Client: How does a nanobody grip a site where hydrophobic side chains and exposed backbone lie among lysines and arginines? My target is a TfoX C-terminal domain-containing protein from Alphaproteobacteria.

Target sequence: MPSPVSTIRNLGPAMEAAFARVDINSAEELRDLGADAAYARLLENGQRPHFIGYYVIVMGLQGRPWNDCKGEEKKALRKRFDALKAAHMDVGLSELEKILDEIGVRR

Starting nanobody: EVKLVESGGGLVQPGGSLRLSCAASGSSSGLYLMGWYRQTPGKQRDLVADIDDDGDAYYGDSVKGRFTISRDNTKNTVYLQMNSLKPEDTAVYYCYGLGPDMEEYWGQGTQVTVSS

Predicted starting complex, target first:
């Protein structure tokens, strides 16, 4: 019984379309992957990173409004977001950049 | 449709200050986030600062300690106080807004020039 991604709290048609472009086509699939794996796919596909775009998903999967994200929880999520950016942005370009670095072309 | 209108750009000497303003109109709901990006020719837009509706601000490393972002939610307006300006701060500064469902809004840009 697949439900649209937009049935998840905080997520609407634009986020649903963004996830569809990375082959996440149901709320059930998004829940099974979890926020970090799902957001990593968006980053690898070139999604502009915004911390609130990440924690909106985290909160939504917990059934919570996005603006419940405060204090120590928000700080912890910032660390996770920064790690996701470091690990997943430019992954496809990273392989080419490794080759270019080996022959002395800048990254 | 949300519309972002910037003001406050201009020419200033190194060590000087400027204050940018950006007002959002056309939406009854507040934006999740408002902020500023800047761009020099041939480069990507870089985050300068942003601020959410709780007032939590985030700054790019190159402006930390010199720039202060603030937000007036009753006016849907964001401000950027830029102190201790350097020639490297010369850029087009774009107001940025992020709304529900991660919709992005951009202003037209305002030129800031820091010239010795």
């Amino acid at each position: 019984m697949p439900s649209p991604v937009s049935t998840i709290r905080n997520l609407g048609p634009a986020m649903e379309a963004a996830f569809a472009r990375v082959d996440i086509n149901s709320a059930e699939e998004l829940r099974d992957l979890g926020a970090d794996a799902a957001y990593a796919r968006l980053l690898e596909n070139g999604q502009r990173p915004h911390f609130i775009g990440y924690y909106v998903i985290v909160m939504g999967l917990q059934g919570r409004p996005w603006n419940d994200c405060k204090g120590e929880e928000k700080k912890a999520l910032r660390k996770r977001f920064d790690a996701l950016k470091a690990a997943h942005m430019d992954v496809g370009l990273s392989e080419l950049e490794k080759i270019l670095d080996e022959i002395g072309v800048r990254r | 449709e949300v519309k972002l209108v910037e003001s406050g750009g201009g020419l200033v000497q190194p060590g000087g200050s400027l204050r940018l303003s950006c007002a959002a109109s056309g939406s009854s709901s507040g934006l999740y986030l408002m902020g500023w990006y800047r761009q020099t020719p041939g480069k990507q837009r870089d985050l300068v600062a942003d601020i959410d509706d709780d007032g939590d601000a985030y700054y790019g490393d190159s402006v930390k300690g010199r720039f202060t972002i603030s937000r007036d939610n009753t006016k849907n307006t964001v401000y950027l106080q830029m102190n201790s300006l350097k020639p490297e701060d010369t850029a087009v500064y774009y107001c940025y807004g992020l709304g529900p469902d991660m919709e992005e809004y951009w202003g037209q840009g305002t030129q800031v020039t820091v010239s010795s």

Consultant: It has to cover the nonpolar surface while compensating polar groups for the water they lose. Every structure and change in binding here is a prediction, not a measurement. Each mutant is built on and compared with the template, the best design so far. Numbering runs sequentially along each chain, without an antibody scheme.

Client: What about Y58M+E104R? The binder's Y58, in CDR2, rests against target R78. Its E104, in CDR3, forms a salt bridge with target R48 and a hydrogen bond to H50.

Consultant: Predicted binding is weaker, and the mutant cannot be placed reliably. An arginine facing target R48 probably turns attraction into repulsion, though Y58M may contribute.

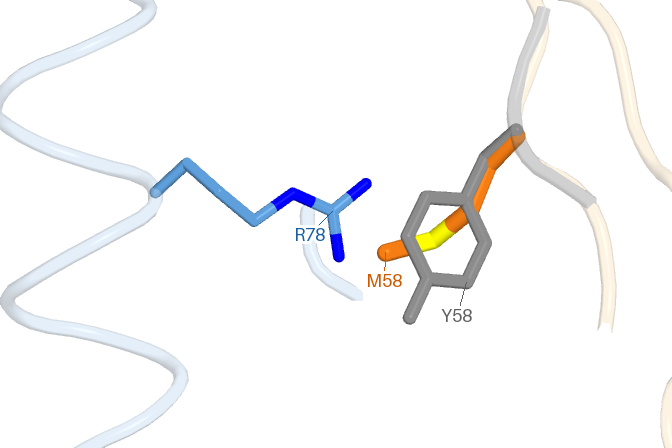
Y58M overlaid on the template's pose, with the old side chain gray, the new one orange and target R78 blue. Here and below, any dashes link polar atoms that lie close in one sampled model; the description keeps to bonds found in a majority of the models.

Client: And Y58W+Y96G? Binder Y58 lies against target R78, while Y96 in CDR3 touches and hydrogen-bonds to target H50.

Consultant: This is expected to be a weaker binder, with no dependable pose. Tryptophan may fit poorly, or glycine may loosen the base of CDR3.

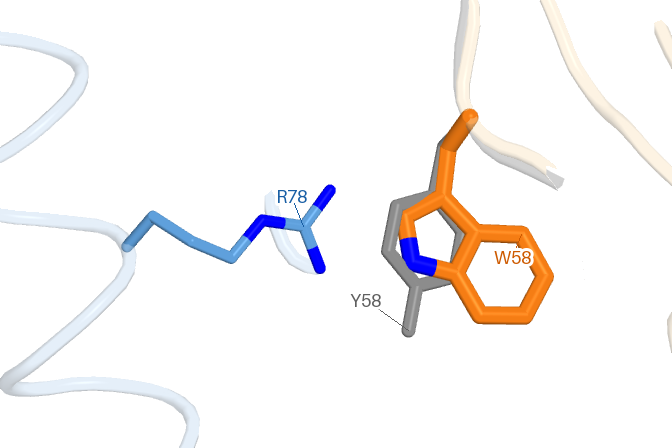
Y58W overlaid on the template's pose, beside target R78.

Client: What if Y96N alone replaces that tyrosine against target H50?

Consultant: Predicted binding is about the same, and the template keeps Y96. Asparagine makes no lasting target contact, so the tyrosine's hold on H50 seems dispensable.

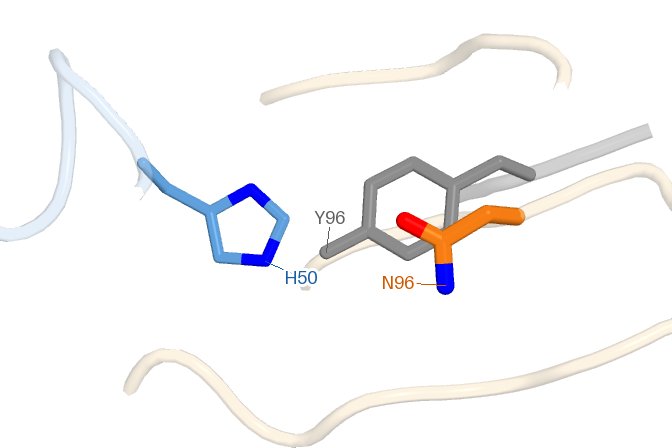
Y96N with target H50.

Client: Binder L33, in CDR1, only grazes target I52. How does L33R fare?

Consultant: Binding is predicted to weaken. The mutant's placement is uncertain, but a long cation probably suits neither the nonpolar I52 nor this positively charged site.

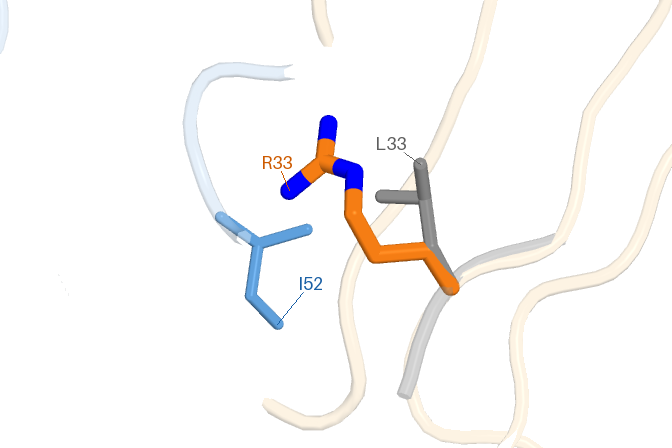
L33R overlaid on the template's pose, near target I52.

Client: Take L98I+D101G, in CDR3. Binder L98 leans on target H50. D101 lies over target G12, P13 and A14, hydrogen-bonding to the backbone of G12, A14 and M15.

Consultant: Predicted binding is essentially unchanged, and neither substitution is kept. I98 still meets target H50, while G101 merely brushes target N10, G12, A14 and M15. The contacts don't explain why losing those hydrogen bonds costs so little.

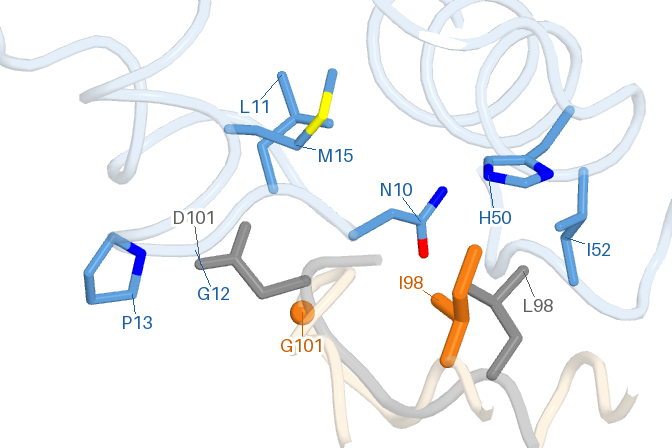
L98I+D101G with target N10 to P13, M15, H50 and I52.

Client: How about D54Y+D101Y? Binder D54, in CDR2, just reaches target K70 and K74, and D101 holds that backbone stretch.

Consultant: The prediction is weaker binding, without a trustworthy pose. The rings may crowd the interface, or the loss of negative charge may matter.

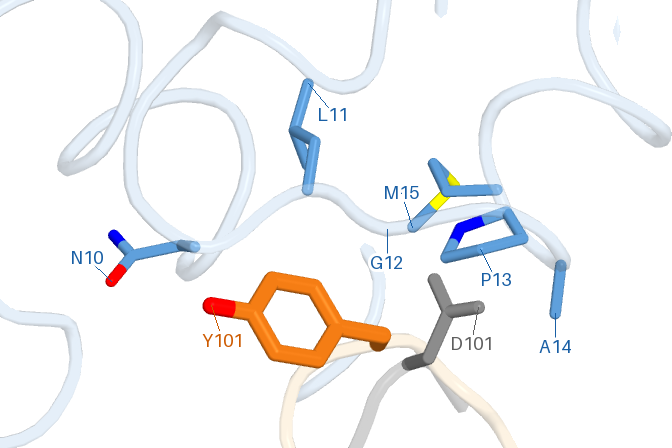
D101Y with target N10 through M15.

Client: And D52I+L98I? Binder D52, in CDR2, forms a salt bridge with target K74, and L98 touches target H50.

Consultant: Predicted binding is weaker, and no clear pose emerges. L98I is tolerated alongside D101G, so removing the lysine's charged partner is the likelier cause.

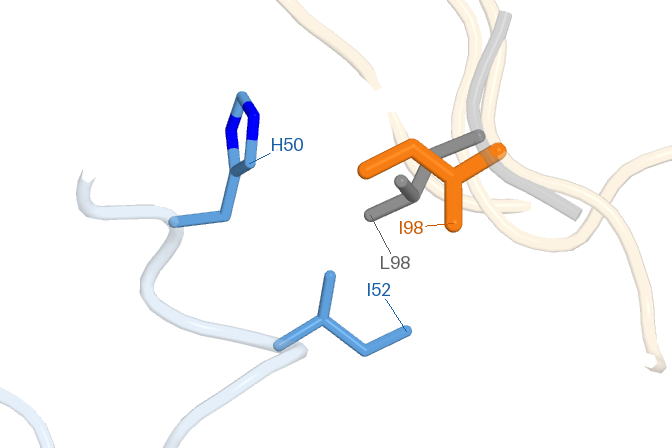
L98I overlaid on the template's pose, with target H50 and I52.

Client: What of Y32W+Y58E? Binder Y32, in CDR1, sits against target I52 and W66, and Y58 against target R78.

Consultant: This mutant is expected to be a stronger binder and becomes the template. W32 keeps the old contacts and adds target V56, while E58 forms salt bridges with target R78 and K85. The larger ring plausibly covers more hydrophobic surface and the carboxylate complements the basic helix, but their contributions can't be separated.

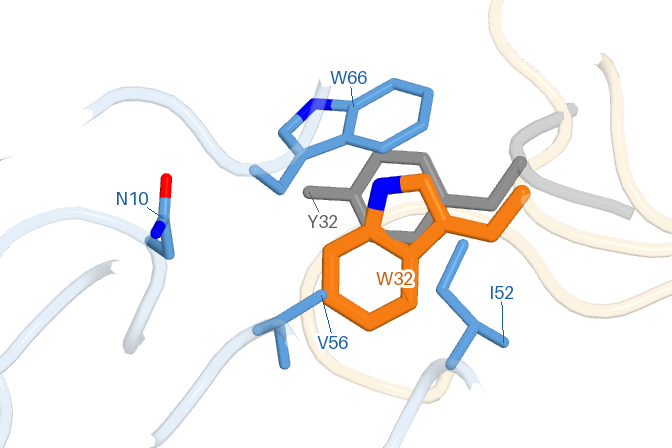
Y32W with target N10, I52, V56 and W66.

Client: In this template, binder L33 contacts target H50, and A57 in CDR2 skims target R78. What does L33F+A57T do?

Consultant: It weakens predicted binding. F33 touches target H50 and I52, while T57 has no stable partner. Either substitution could be responsible.

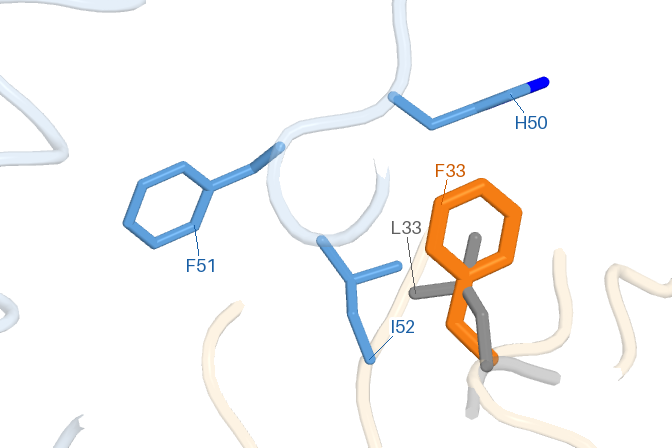
L33F with target H50, F51 and I52.

Client: And L98N+D101S, changing the binder's leucine against target H50 and its aspartate on the backbone around target G12?

Consultant: A weaker binder is expected, with its placement unresolved. Since D101G is tolerated alongside L98I, making position 98 polar may be the greater cost, although serine need not behave like glycine.

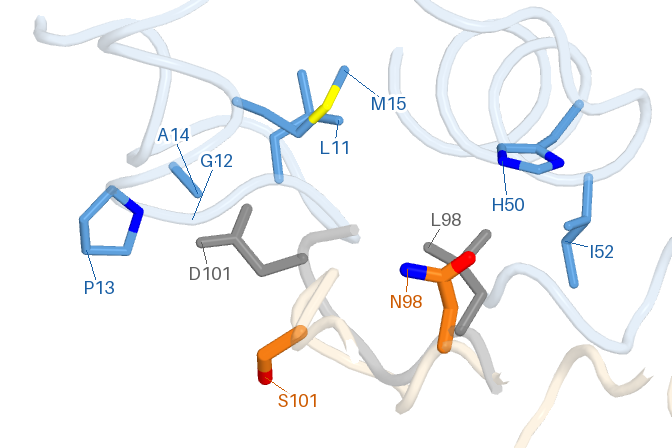
L98N+D101S overlaid on the template's pose, with target L11 through M15, H50 and I52.

Client: What about L33F by itself, where the leucine meets target H50?

Consultant: Predicted binding is weaker, even without A57T. The ring again adds target I52, so extra contact is no guarantee of a better fit. Its bulk may disturb neighbouring side chains.

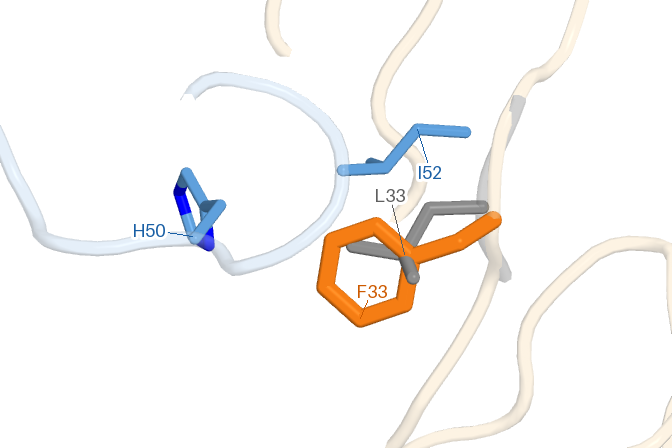
L33F with target H50 and I52.

Client: Consider W32Y+L33T. Binder W32 covers target I52, V56 and W66, next to L33 on target H50.

Consultant: This one is expected to bind more weakly and has no reliable pose. Both side chains shrink and become more polar, which probably leaves the hydrophobic patch less well covered.

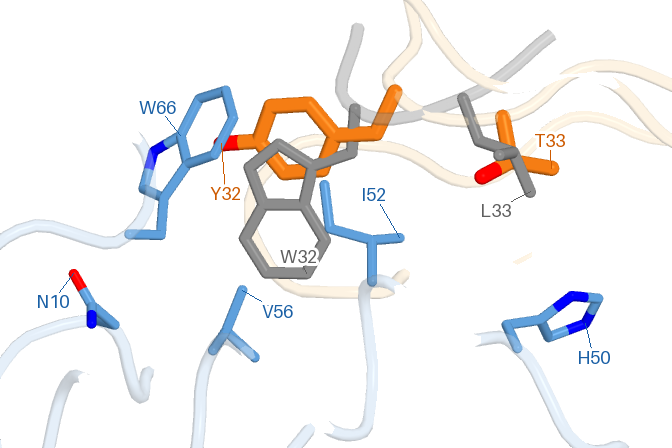
W32Y+L33T with target N10, H50, I52, V56 and W66.

Client: How does D52Y+L98V fare, given that binder D52 pairs with target K74 and L98 rests on target H50?

Consultant: Predicted binding is far weaker, and the arrangement is uncertain. Tyrosine removes the charge facing K74 and may crowd it, while valine may fall short of H50.

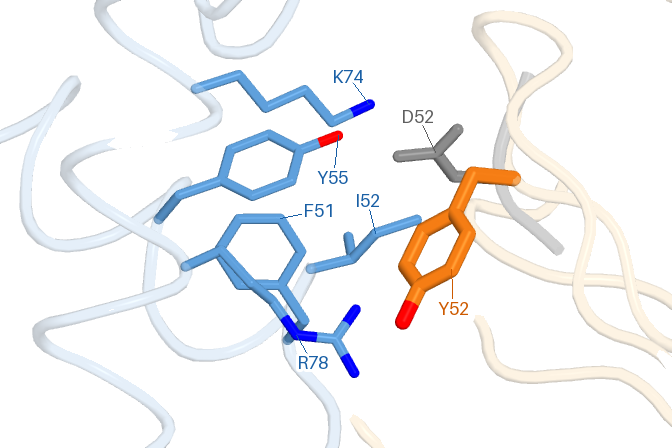
D52Y with target F51, I52, Y55, K74 and R78.

Client: And D53N+E103I? Binder D53, in CDR2, lies against target W66. E103, in CDR3, has no consistent target contact.

Consultant: Predicted binding is stronger, and both substitutions enter the template. N53 only grazes target W66, I103 settles against target A14, and binder Y96 gains contact with target R48. Removing a charge beside an aromatic ring may help, as may the new nonpolar contact, but neither is tested alone.

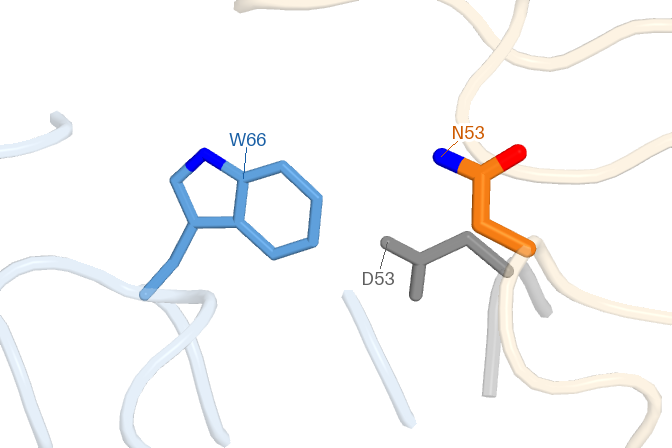
D53N with target W66.

Client: Binder D54 now forms salt bridges with target K70 and K74, and L98 still meets target H50. What about D54F+L98F?

Consultant: It is expected to be a much weaker binder, with no credible pose. Phenylalanine cannot pair with the lysines, and a ring at 98 may be too large for the space beside H50.

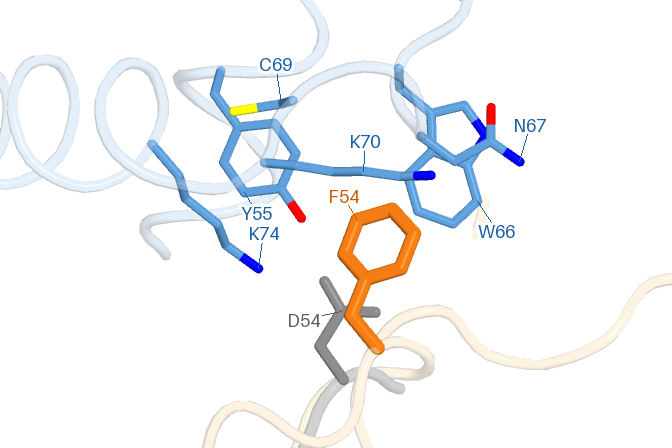
D54F with target Y55, W66, K70 and K74.

Client: What happens with D52Y+D101M, at the binder's salt bridge to target K74 and its hydrogen bonds to the target backbone?

Consultant: Predicted binding is far weaker, and the mutant has no settled position. Methionine cannot reproduce those hydrogen bonds, but D52Y is the stronger suspect, since both mutants carrying it fall sharply.

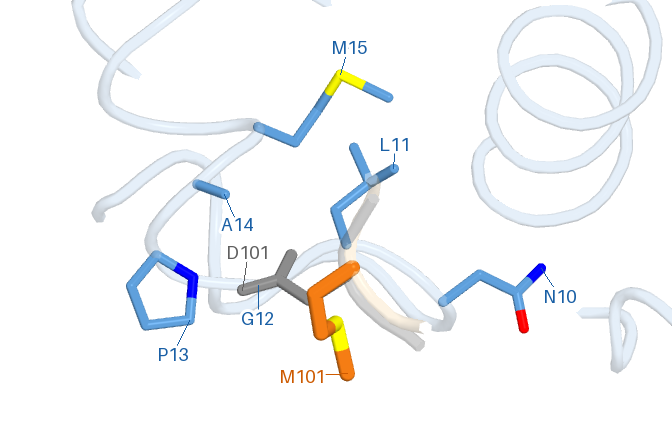
D101M with target N10 through M15.

Client: And D52E alone, at that same bridge to target K74?

Consultant: A stronger binder is expected, and it becomes the template. E52 keeps the bridge, lies against target I52 and Y55, and hydrogen-bonds to Y55. Binder D56 gains a salt bridge with target R78, while binder D54 loses its bridge to target K70. The extra methylene probably lets the side chain reach Y55 while preserving the charge that isoleucine and tyrosine lack.

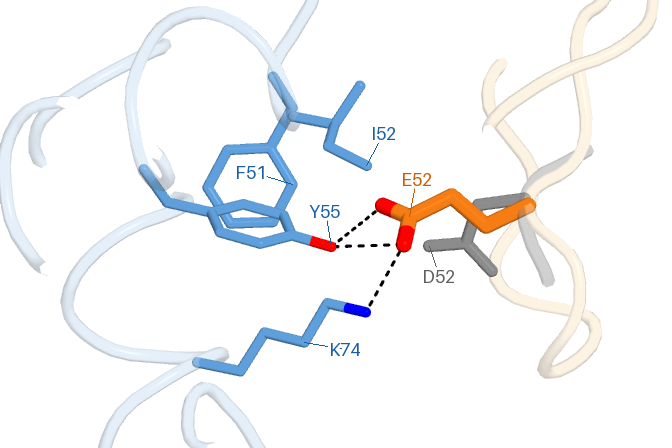
D52E with target F51, I52, Y55 and K74.

Client: What about L31I+E52D? Binder L31, in CDR1, has no persistent target contact, while E52 engages target I52, Y55 and K74.

Consultant: Predicted binding is weaker. I31 finds no partner either, and D52 retains only target K74. Binder D54 regains its bridge to target K70, and binder D56 loses its bridge to target R78. This mirrors D52E, so the shorter acid is the likely cause.

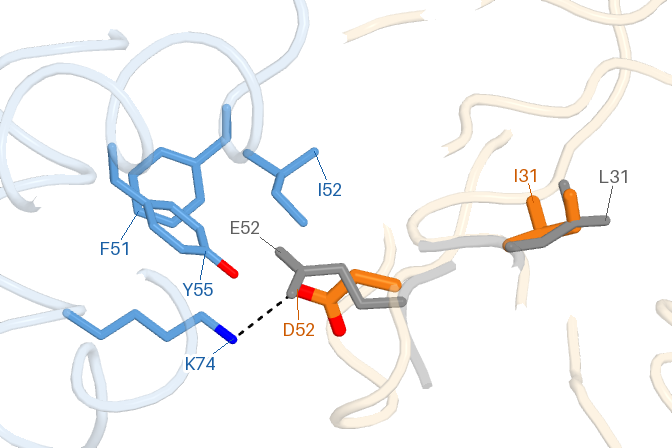
L31I+E52D with target F51, I52, Y55 and K74.

Client: Which design comes out best overall?

Consultant: The one carrying Y32W+D52E+D53N+Y58E+E103I. Its predicted binding is far stronger than the starting nanobody's, with moderate confidence in the modelled interface.

Final sequence: EVKLVESGGGLVQPGGSLRLSCAASGSSSGLWLMGWYRQTPGKQRDLVADIENDGDAEYGDSVKGRFTISRDNTKNTVYLQMNSLKPEDTAVYYCYGLGPDMIEYWGQGTQVTVSS

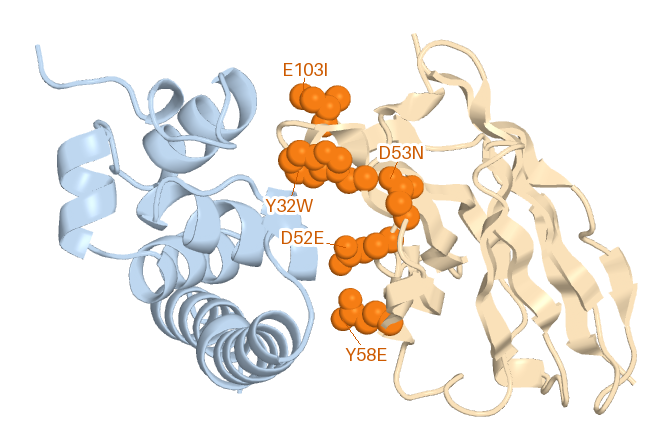
The final complex, with the target pale blue, the binder pale orange and side chains that differ from the start as orange spheres.

Client: So what does this target want from a binder?

Consultant: The predictions favor an acidic CDR2, with E52, D54, D56 and E58 facing target K74, R78 and K85. The clearest evidence is at binder position 52, where glutamate supplies both charge and reach. They also favor W32 over target I52, V56 and W66, and medium-sized aliphatic side chains at 33 and 98 beside target H50. Neutral N53 and I103 are favored as a pair, though neither holds a firm contact in the final model.

Elsewhere, binder D101 holds the backbone around target G12, M102 covers target M15 and G53, and E104 pairs with target R48, which the binder's Y37, Y96 and W106 also touch. Y96 and D101 seem less essential than their contacts suggest.

The predictions argue against arginine or phenylalanine at 33. With less certainty, because these substitutions come in pairs, they also disfavor arginine at 104, a polar or aromatic residue at 98, and hydrophobic replacements for the acids at 52 and 54.